Client: The target is an mRNA-degrading endonuclease toxin of a MazEF toxin-antitoxin module, from Streptosporangiaceae. Its site mixes greasy side chains with charged ones. How can a minibinder cover the first kind while accommodating the second?

Target: MSPGDVWIVKHPVYGSEQVVLLSGALYNRQARVVFAAPVRTLVDSQGYSVPLSRGGYAAIDSMRMLAREDLIEQAGRLEEMDVTQIKIVLSVIFDLDID

Starting binder: SRSLREILEELAERIENVEDPEDVVKVIIEVREENPDPESQAILGVLIFYFFFDDDETDAEKRKKYVKKLADMPDEKKERMVEIMEEIMKKH

Backbone model:
Amino acid sequence: MSPGDVWIVKHPVYGSEQVVLLSGALYNRQARVVFAAPVRTLVDSQGYSVPLSRGGYAAIDSMRMLAREDLIEQAGRLEEMDVTQIKIVLSVIFDLDID
Amino acid sequence: SRSLREILEELAERIENVEDPEDVVKVIIEVREENPDPESQAILGVLIFYFFFDDDETDAEKRKKYVKKLADMPDEKKERMVEIMEEIMKKH
Repeated sequence: MSPGDVWIVKHPVYGSEQVVLLSGALYNRQARVVFAAPVRTLVDSQGYSVPLSRGGYAAIDSMRMLAREDLIEQAGRLEEMDVTQIKIVLSVIFDLDID
Repeated sequence: SRSLREILEELAERIENVEDPEDVVKVIIEVREENPDPESQAILGVLIFYFFFDDDETDAEKRKKYVKKLADMPDEKKERMVEIMEEIMKKH
């Protein structure tokens, strides 16, 4: 379970949804909860979104914590350019600079 | 109730001599479990997904540097990060 991996997860209202993992592999291996953002088909003009090479977008401003047990099955992985764009959007959201 | 700087400085001390990046991450998980209050969860969450996002490129020394960098940020900036992260955490 690595950042950029796309998973189908349990959703308490809709049954299931797709998410992209945002937390690192070393963390995901050890933690009870992981960080993920929804993968959606329509761009949300109100938030930070990353258009994906595979189609749809990652809604970074809607990220949440998920229990590892809610991860049902892996549905794919983002291209590295999409992962890099996600990191850029996170820097903008938190007004951060990284060396 | 500890300040955000004090929690991050404790984390920096606990990882100071840790050489394995997986063990650095383990200590962060332990500190989160010890500090269930929302503000601590939020600031440690910023470390996890933002500063530690690139696990393949982030060795133990770089992780220690990020912890110190966050600890040393102005209080106003840490408070803004907490507000953003707490709002994100509410969205599930």

Consultant: We can take that through substitutions in the binder, comparing each variant with the working design, the best so far. All structures and effects here are predictions, and none rests on a binding measurement.

Client: Take E to R at position 10 with F to K at position 49. E10 has no lasting target contact, while F49, in helix 3, lies against the target's F35, M63, L90 and F94.

Consultant: The pair ranks far worse, and no reliable binding arrangement emerges. Burying a charge in that greasy patch is the likely cost, though the two substitutions aren't tested separately.

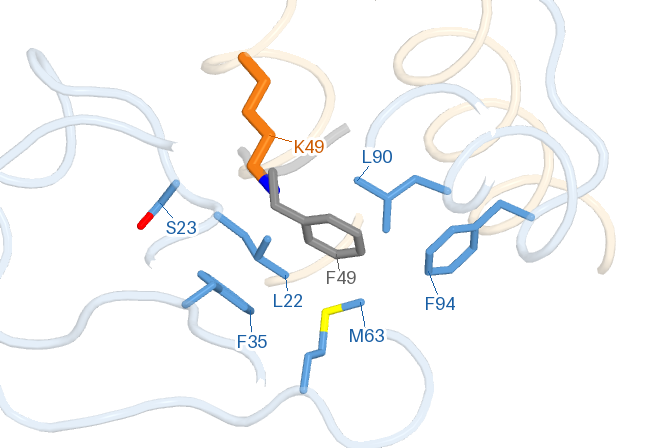
F to K at position 49, laid onto the earlier pose, with the old side chain gray, the new one orange and target F35, M63, L90 and F94 among the blue residues. Each close-up shows one of several predicted models, with close polar atoms joined by dashes; the text counts only contacts that most of the models share.

Client: What about D to E at position 55? This loop aspartate touches target G24 and L26 and hydrogen-bonds to the backbone of A25 and L26.

Consultant: The ranking is about the same, so D55 stays. Glutamate only grazes target L26, which suggests those hydrogen bonds contribute little.

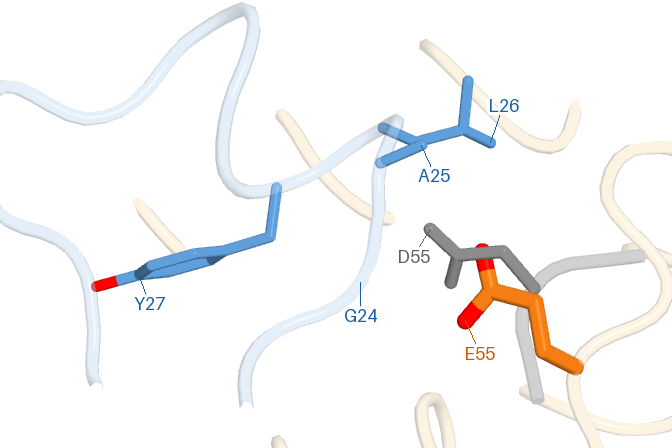
D to E at position 55, beside target G24, A25, L26 and Y27.

Client: And K to I at position 69 with K to A at position 77? K69 forms a salt bridge with target D99. The lysines also hydrogen-bond to the target backbone, at D97 and D95 respectively.

Consultant: Predicted affinity decreases. Neither replacement keeps a stable contact. The target's acidic tail probably suits positive hydrogen-bond donors, but either loss could be responsible.

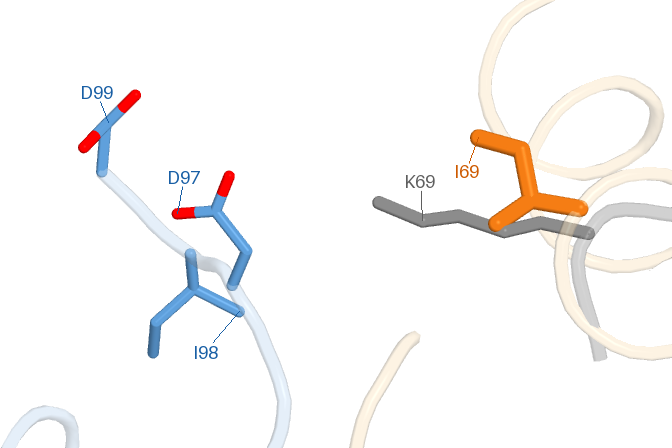
K to I at position 69, near target D97, I98 and D99.

Client: Consider K to E at position 91, in helix 5, where lysine hydrogen-bonds to the backbone of target D61.

Consultant: The predicted effect is neutral, and K91 is kept. Glutamate just brushes target M65, while the binder's I88 gains contact with target F35. The hydrogen bond appears dispensable.

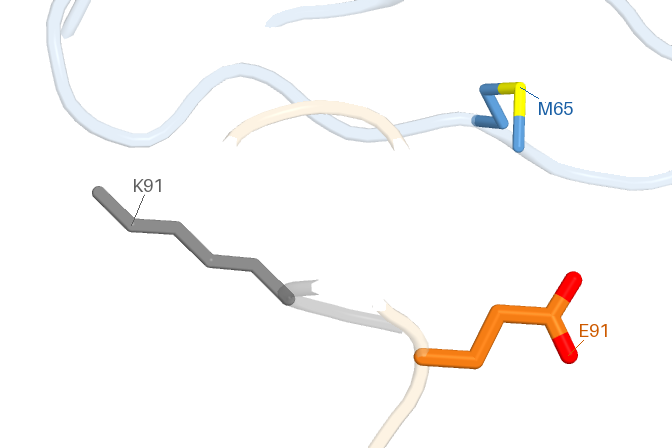
K to E at position 91 near target M65, with the old binder laid onto the new pose.

Client: How about G to S at position 45? This helix 3 glycine hardly reaches target F35.

Consultant: It is favored by the calculation and enters the working design. Serine also makes only slight contact with target F35, though the binder's R32 now rests against target Y27. Serine may steady the helix, since glycine is more flexible.

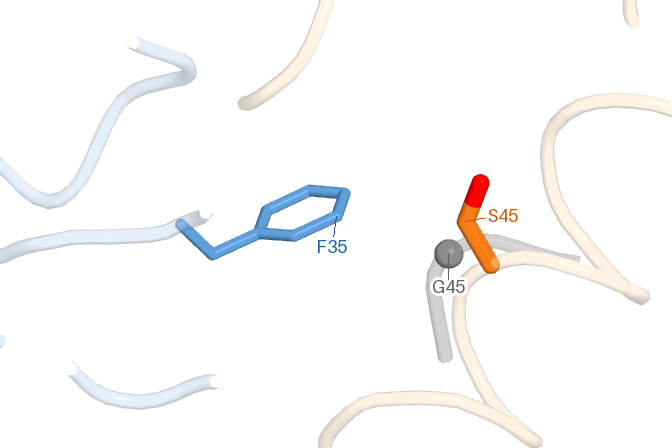
G to S at position 45, beside target F35.

Client: What of F to Y at position 51, where phenylalanine skims target L96?

Consultant: The ranking hardly moves, so F51 remains. Tyrosine makes no persistent target contact, and small gains and losses elsewhere may offset each other.

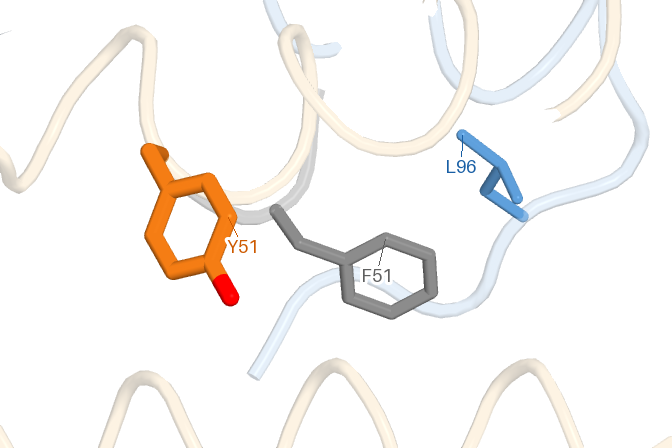
F to Y at position 51, near target L96.

Client: Take I to R at position 48. This helix 3 isoleucine sits against target Y27.

Consultant: The predicted effect is strongly negative, and the binder has no dependable placement. A long, charged side chain probably fits poorly where a compact hydrophobic one meets the ring.

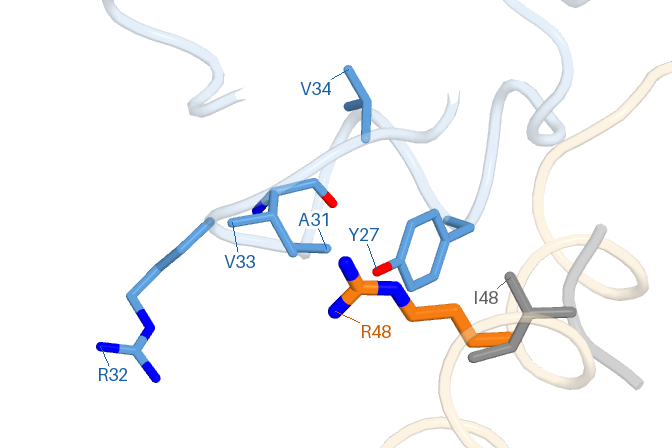
I to R at position 48, laid onto the earlier pose near target Y27, A31, R32, V33 and V34.

Client: And Y to W at position 50 with F to Y at position 53? Y50 touches target L90, S91, L96 and I98, and F53 touches target V83, K87 and L90.

Consultant: Predicted affinity is essentially unchanged, and neither is adopted. W50 keeps only target L96, while Y53 meets target P3, L22, K87 and L90. Other aromatics seem tolerated, although one substitution could mask the other.

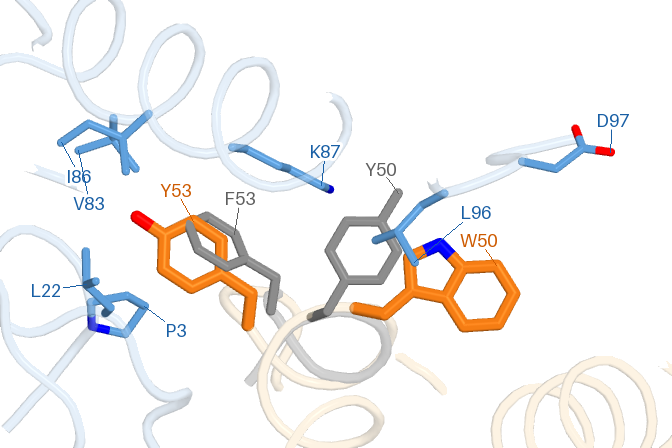
Y to W at position 50 and F to Y at position 53, among target P3, L22, V83, I86, K87, L96 and D97.

Client: What about I to N at position 29, in helix 2? Isoleucine nestles against target Y27, Q30 and A31.

Consultant: The calculation strongly disfavors it. Asparagine scarcely reaches target Y27, and the binder's R32 loses its hydrogen bond and packing with that tyrosine. A smaller, polar side chain probably cannot fill this hydrophobic spot.

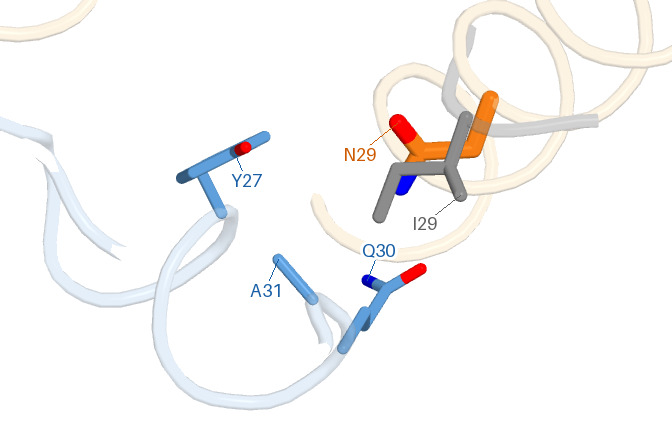
I to N at position 29, beside target Y27, Q30 and A31.

Client: Suppose it is I to V at position 29, with D to E at position 54. Isoleucine has those same contacts, and D54 forms a salt bridge with target K87.

Consultant: That ranks worse. Valine retains only target Y27, and E54 has no lasting partner. Lost bulk at 29 would fit both variants there, but the missing salt bridge may also matter.

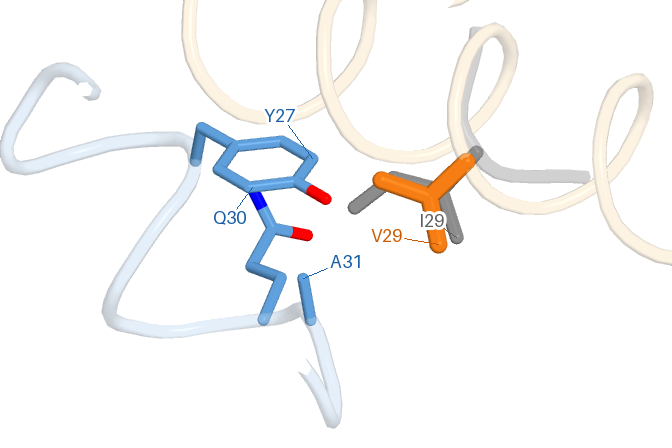
I to V at position 29, beside target Y27, Q30 and A31.

Client: And F to A at position 51, where the ring lightly touches target L96?

Consultant: The calculation is indifferent, so the working design stands. Alanine makes no regular contact. With tyrosine also neutral, this position seems to contribute little.

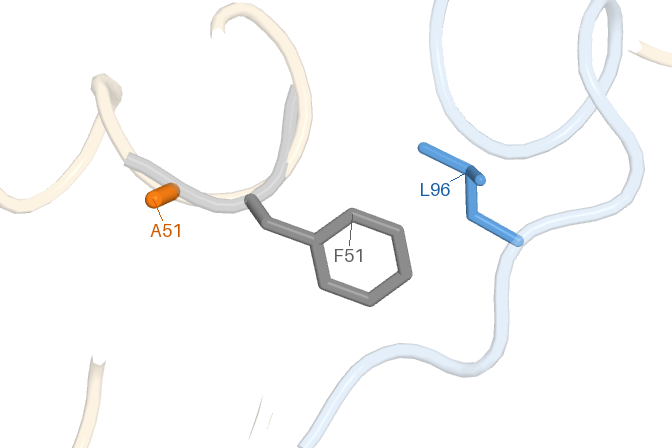
F to A at position 51, near target L96.

Client: Consider E to L at position 22. This helix 2 glutamate touches target L26, forms a salt bridge with R29 and makes a backbone hydrogen bond to Q30.

Consultant: Predicted affinity decreases. Leucine keeps the backbone bond and lies against target L26 and Q30, but cannot pair with the arginine. That lost salt bridge is the likely cause.

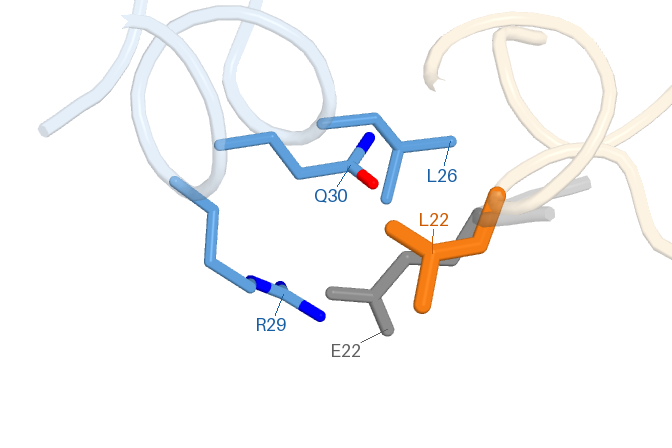
E to L at position 22, beside target L26, R29 and Q30.

Client: How does V to A at position 25 fare? Valine, also in helix 2, contacts target L26 and Y27.

Consultant: It ranks far worse. Alanine reaches only target L26, and the binder's R32 stops packing against target Y27. Trimming the valine probably leaves a gap beside that ring.

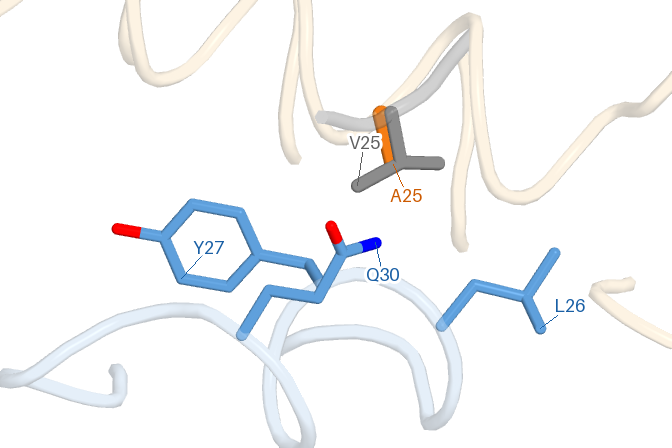
V to A at position 25, beside target L26, Y27 and Q30.

Client: What about F to L at position 49, where the ring meets target F35, M63, L90 and F94?

Consultant: The predicted effect is positive, and L49 joins S45 in the working design. Leucine holds those contacts and adds target L22. Given the lysine variant, this pocket appears to want a hydrophobic side chain, and a branched one may fit more snugly than a flat ring.

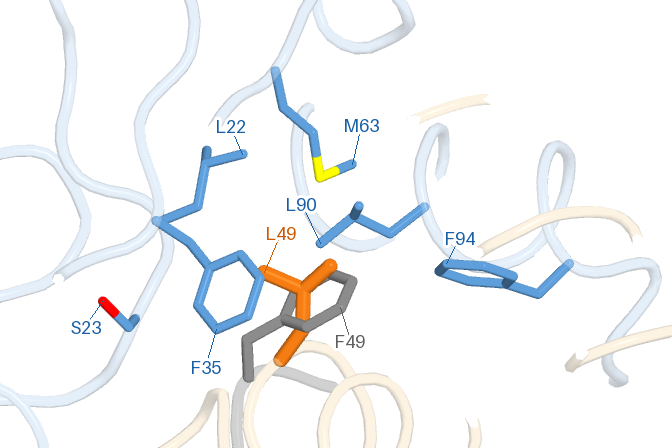
F to L at position 49, among target L22, S23, F35, M63, L90 and F94.

Client: Take M to P at position 73 with I to L at position 88. M73, in a loop, touches target L96, and I88, in helix 5, touches target M63.

Consultant: Predicted affinity decreases sharply. P73 loses its contact, while L88 meets target D61, M63 and F94. Elsewhere, the binder's P21, Y50 and D55 each lose a contact. Proline may distort the loop, but leucine could share the blame.

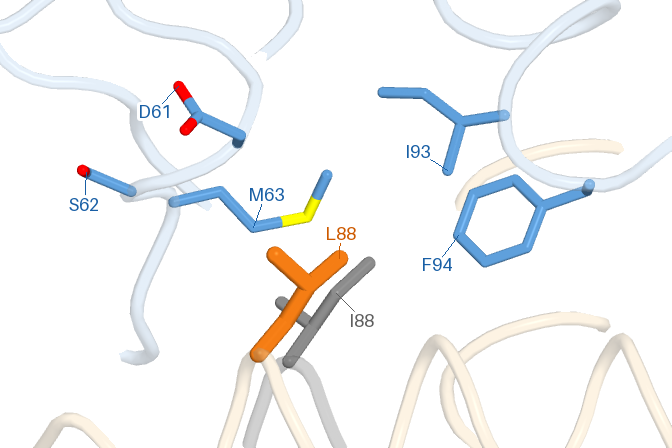
I to L at position 88, among target D61, S62, M63, I93 and F94.

Client: And M to I at position 81 with H to N at position 92? M81, in helix 5, rests on target L96, and the terminal H92 on target R64.

Consultant: This ranks better, and both are carried forward. I81 still meets target L96. N92 lies against target S62 and M63 and hydrogen-bonds to the M63 backbone. That bond may anchor the binder's end, though neither substitution is tested alone.

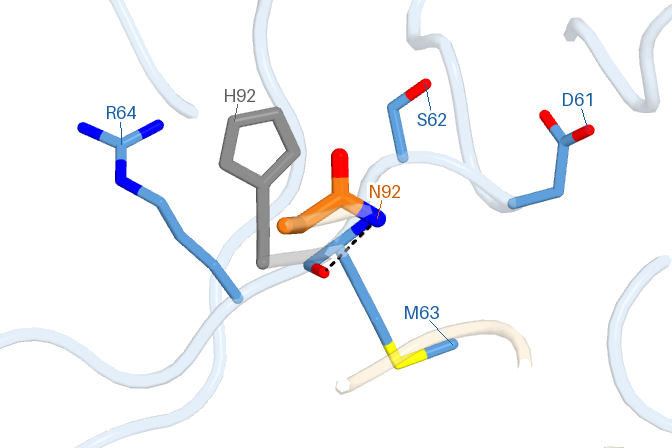
H to N at position 92, beside target D61, S62, M63 and R64.

Client: What of A to E at position 71 with K to L at position 78? They sit in helices 4 and 5, and neither contacts the target consistently.

Consultant: The pair is strongly disfavored by the calculation. Neither new residue engages the target, yet the binder sits differently. Their contacts don't explain the result.

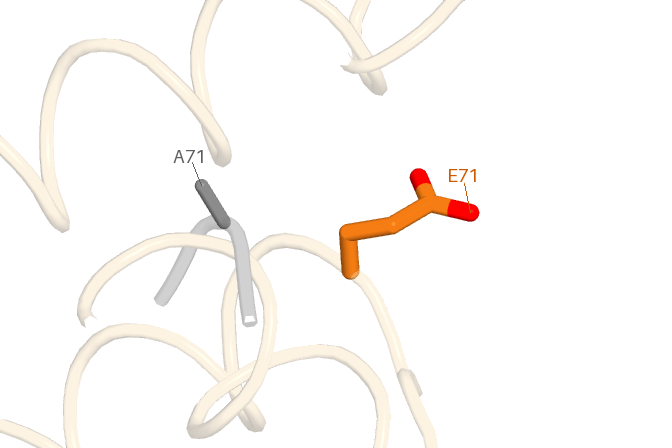
A to E at position 71, with the old binder laid onto the new pose and no target residue close enough to draw.

Client: Which design is best overall?

Consultant: The one carrying G to S at position 45, F to L at position 49, M to I at position 81 and H to N at position 92. It ranks far better than the start, with a confidently predicted interface.

Final binder: SRSLREILEELAERIENVEDPEDVVKVIIEVREENPDPESQAILSVLILYFFFDDDETDAEKRKKYVKKLADMPDEKKERIVEIMEEIMKKN

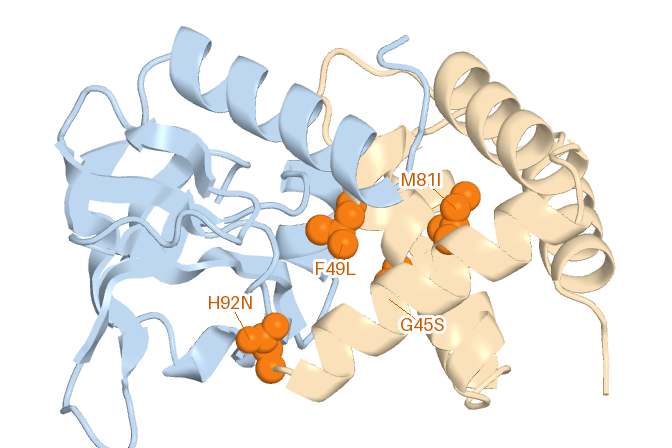
The whole final complex, with the target pale blue, the binder pale orange and side chains that differ from the start as orange spheres.

Client: So what does this target want from a binder?

Consultant: The predictions favor hydrophobic cover on two patches. The binder's V25, I29 and I48 surround target Y27. Its L49, I84, M85 and I88 cover the patch around target F35, M63 and F94, with leucine preferred to phenylalanine at 49. Binder aromatics at 50 and 53 extend the interface along the target helix bearing K87 and L90.

At the rim, the predictions favor the binder's E22 opposite target R29, and keeping its lysines at 69 and 77, although only K77 contacts the acidic tail in the final model. They also favor serine over glycine at 45, and I81 together with N92. Binder positions 51, 55 and 91 tolerate the substitutions tried.

Avoid charge at 48 and probably 49, and smaller or polar side chains where 25 and 29 meet the target's tyrosine. Avoid pairing P73 with L88, or E71 with L78, and don't assume that residues without target contacts are free to change.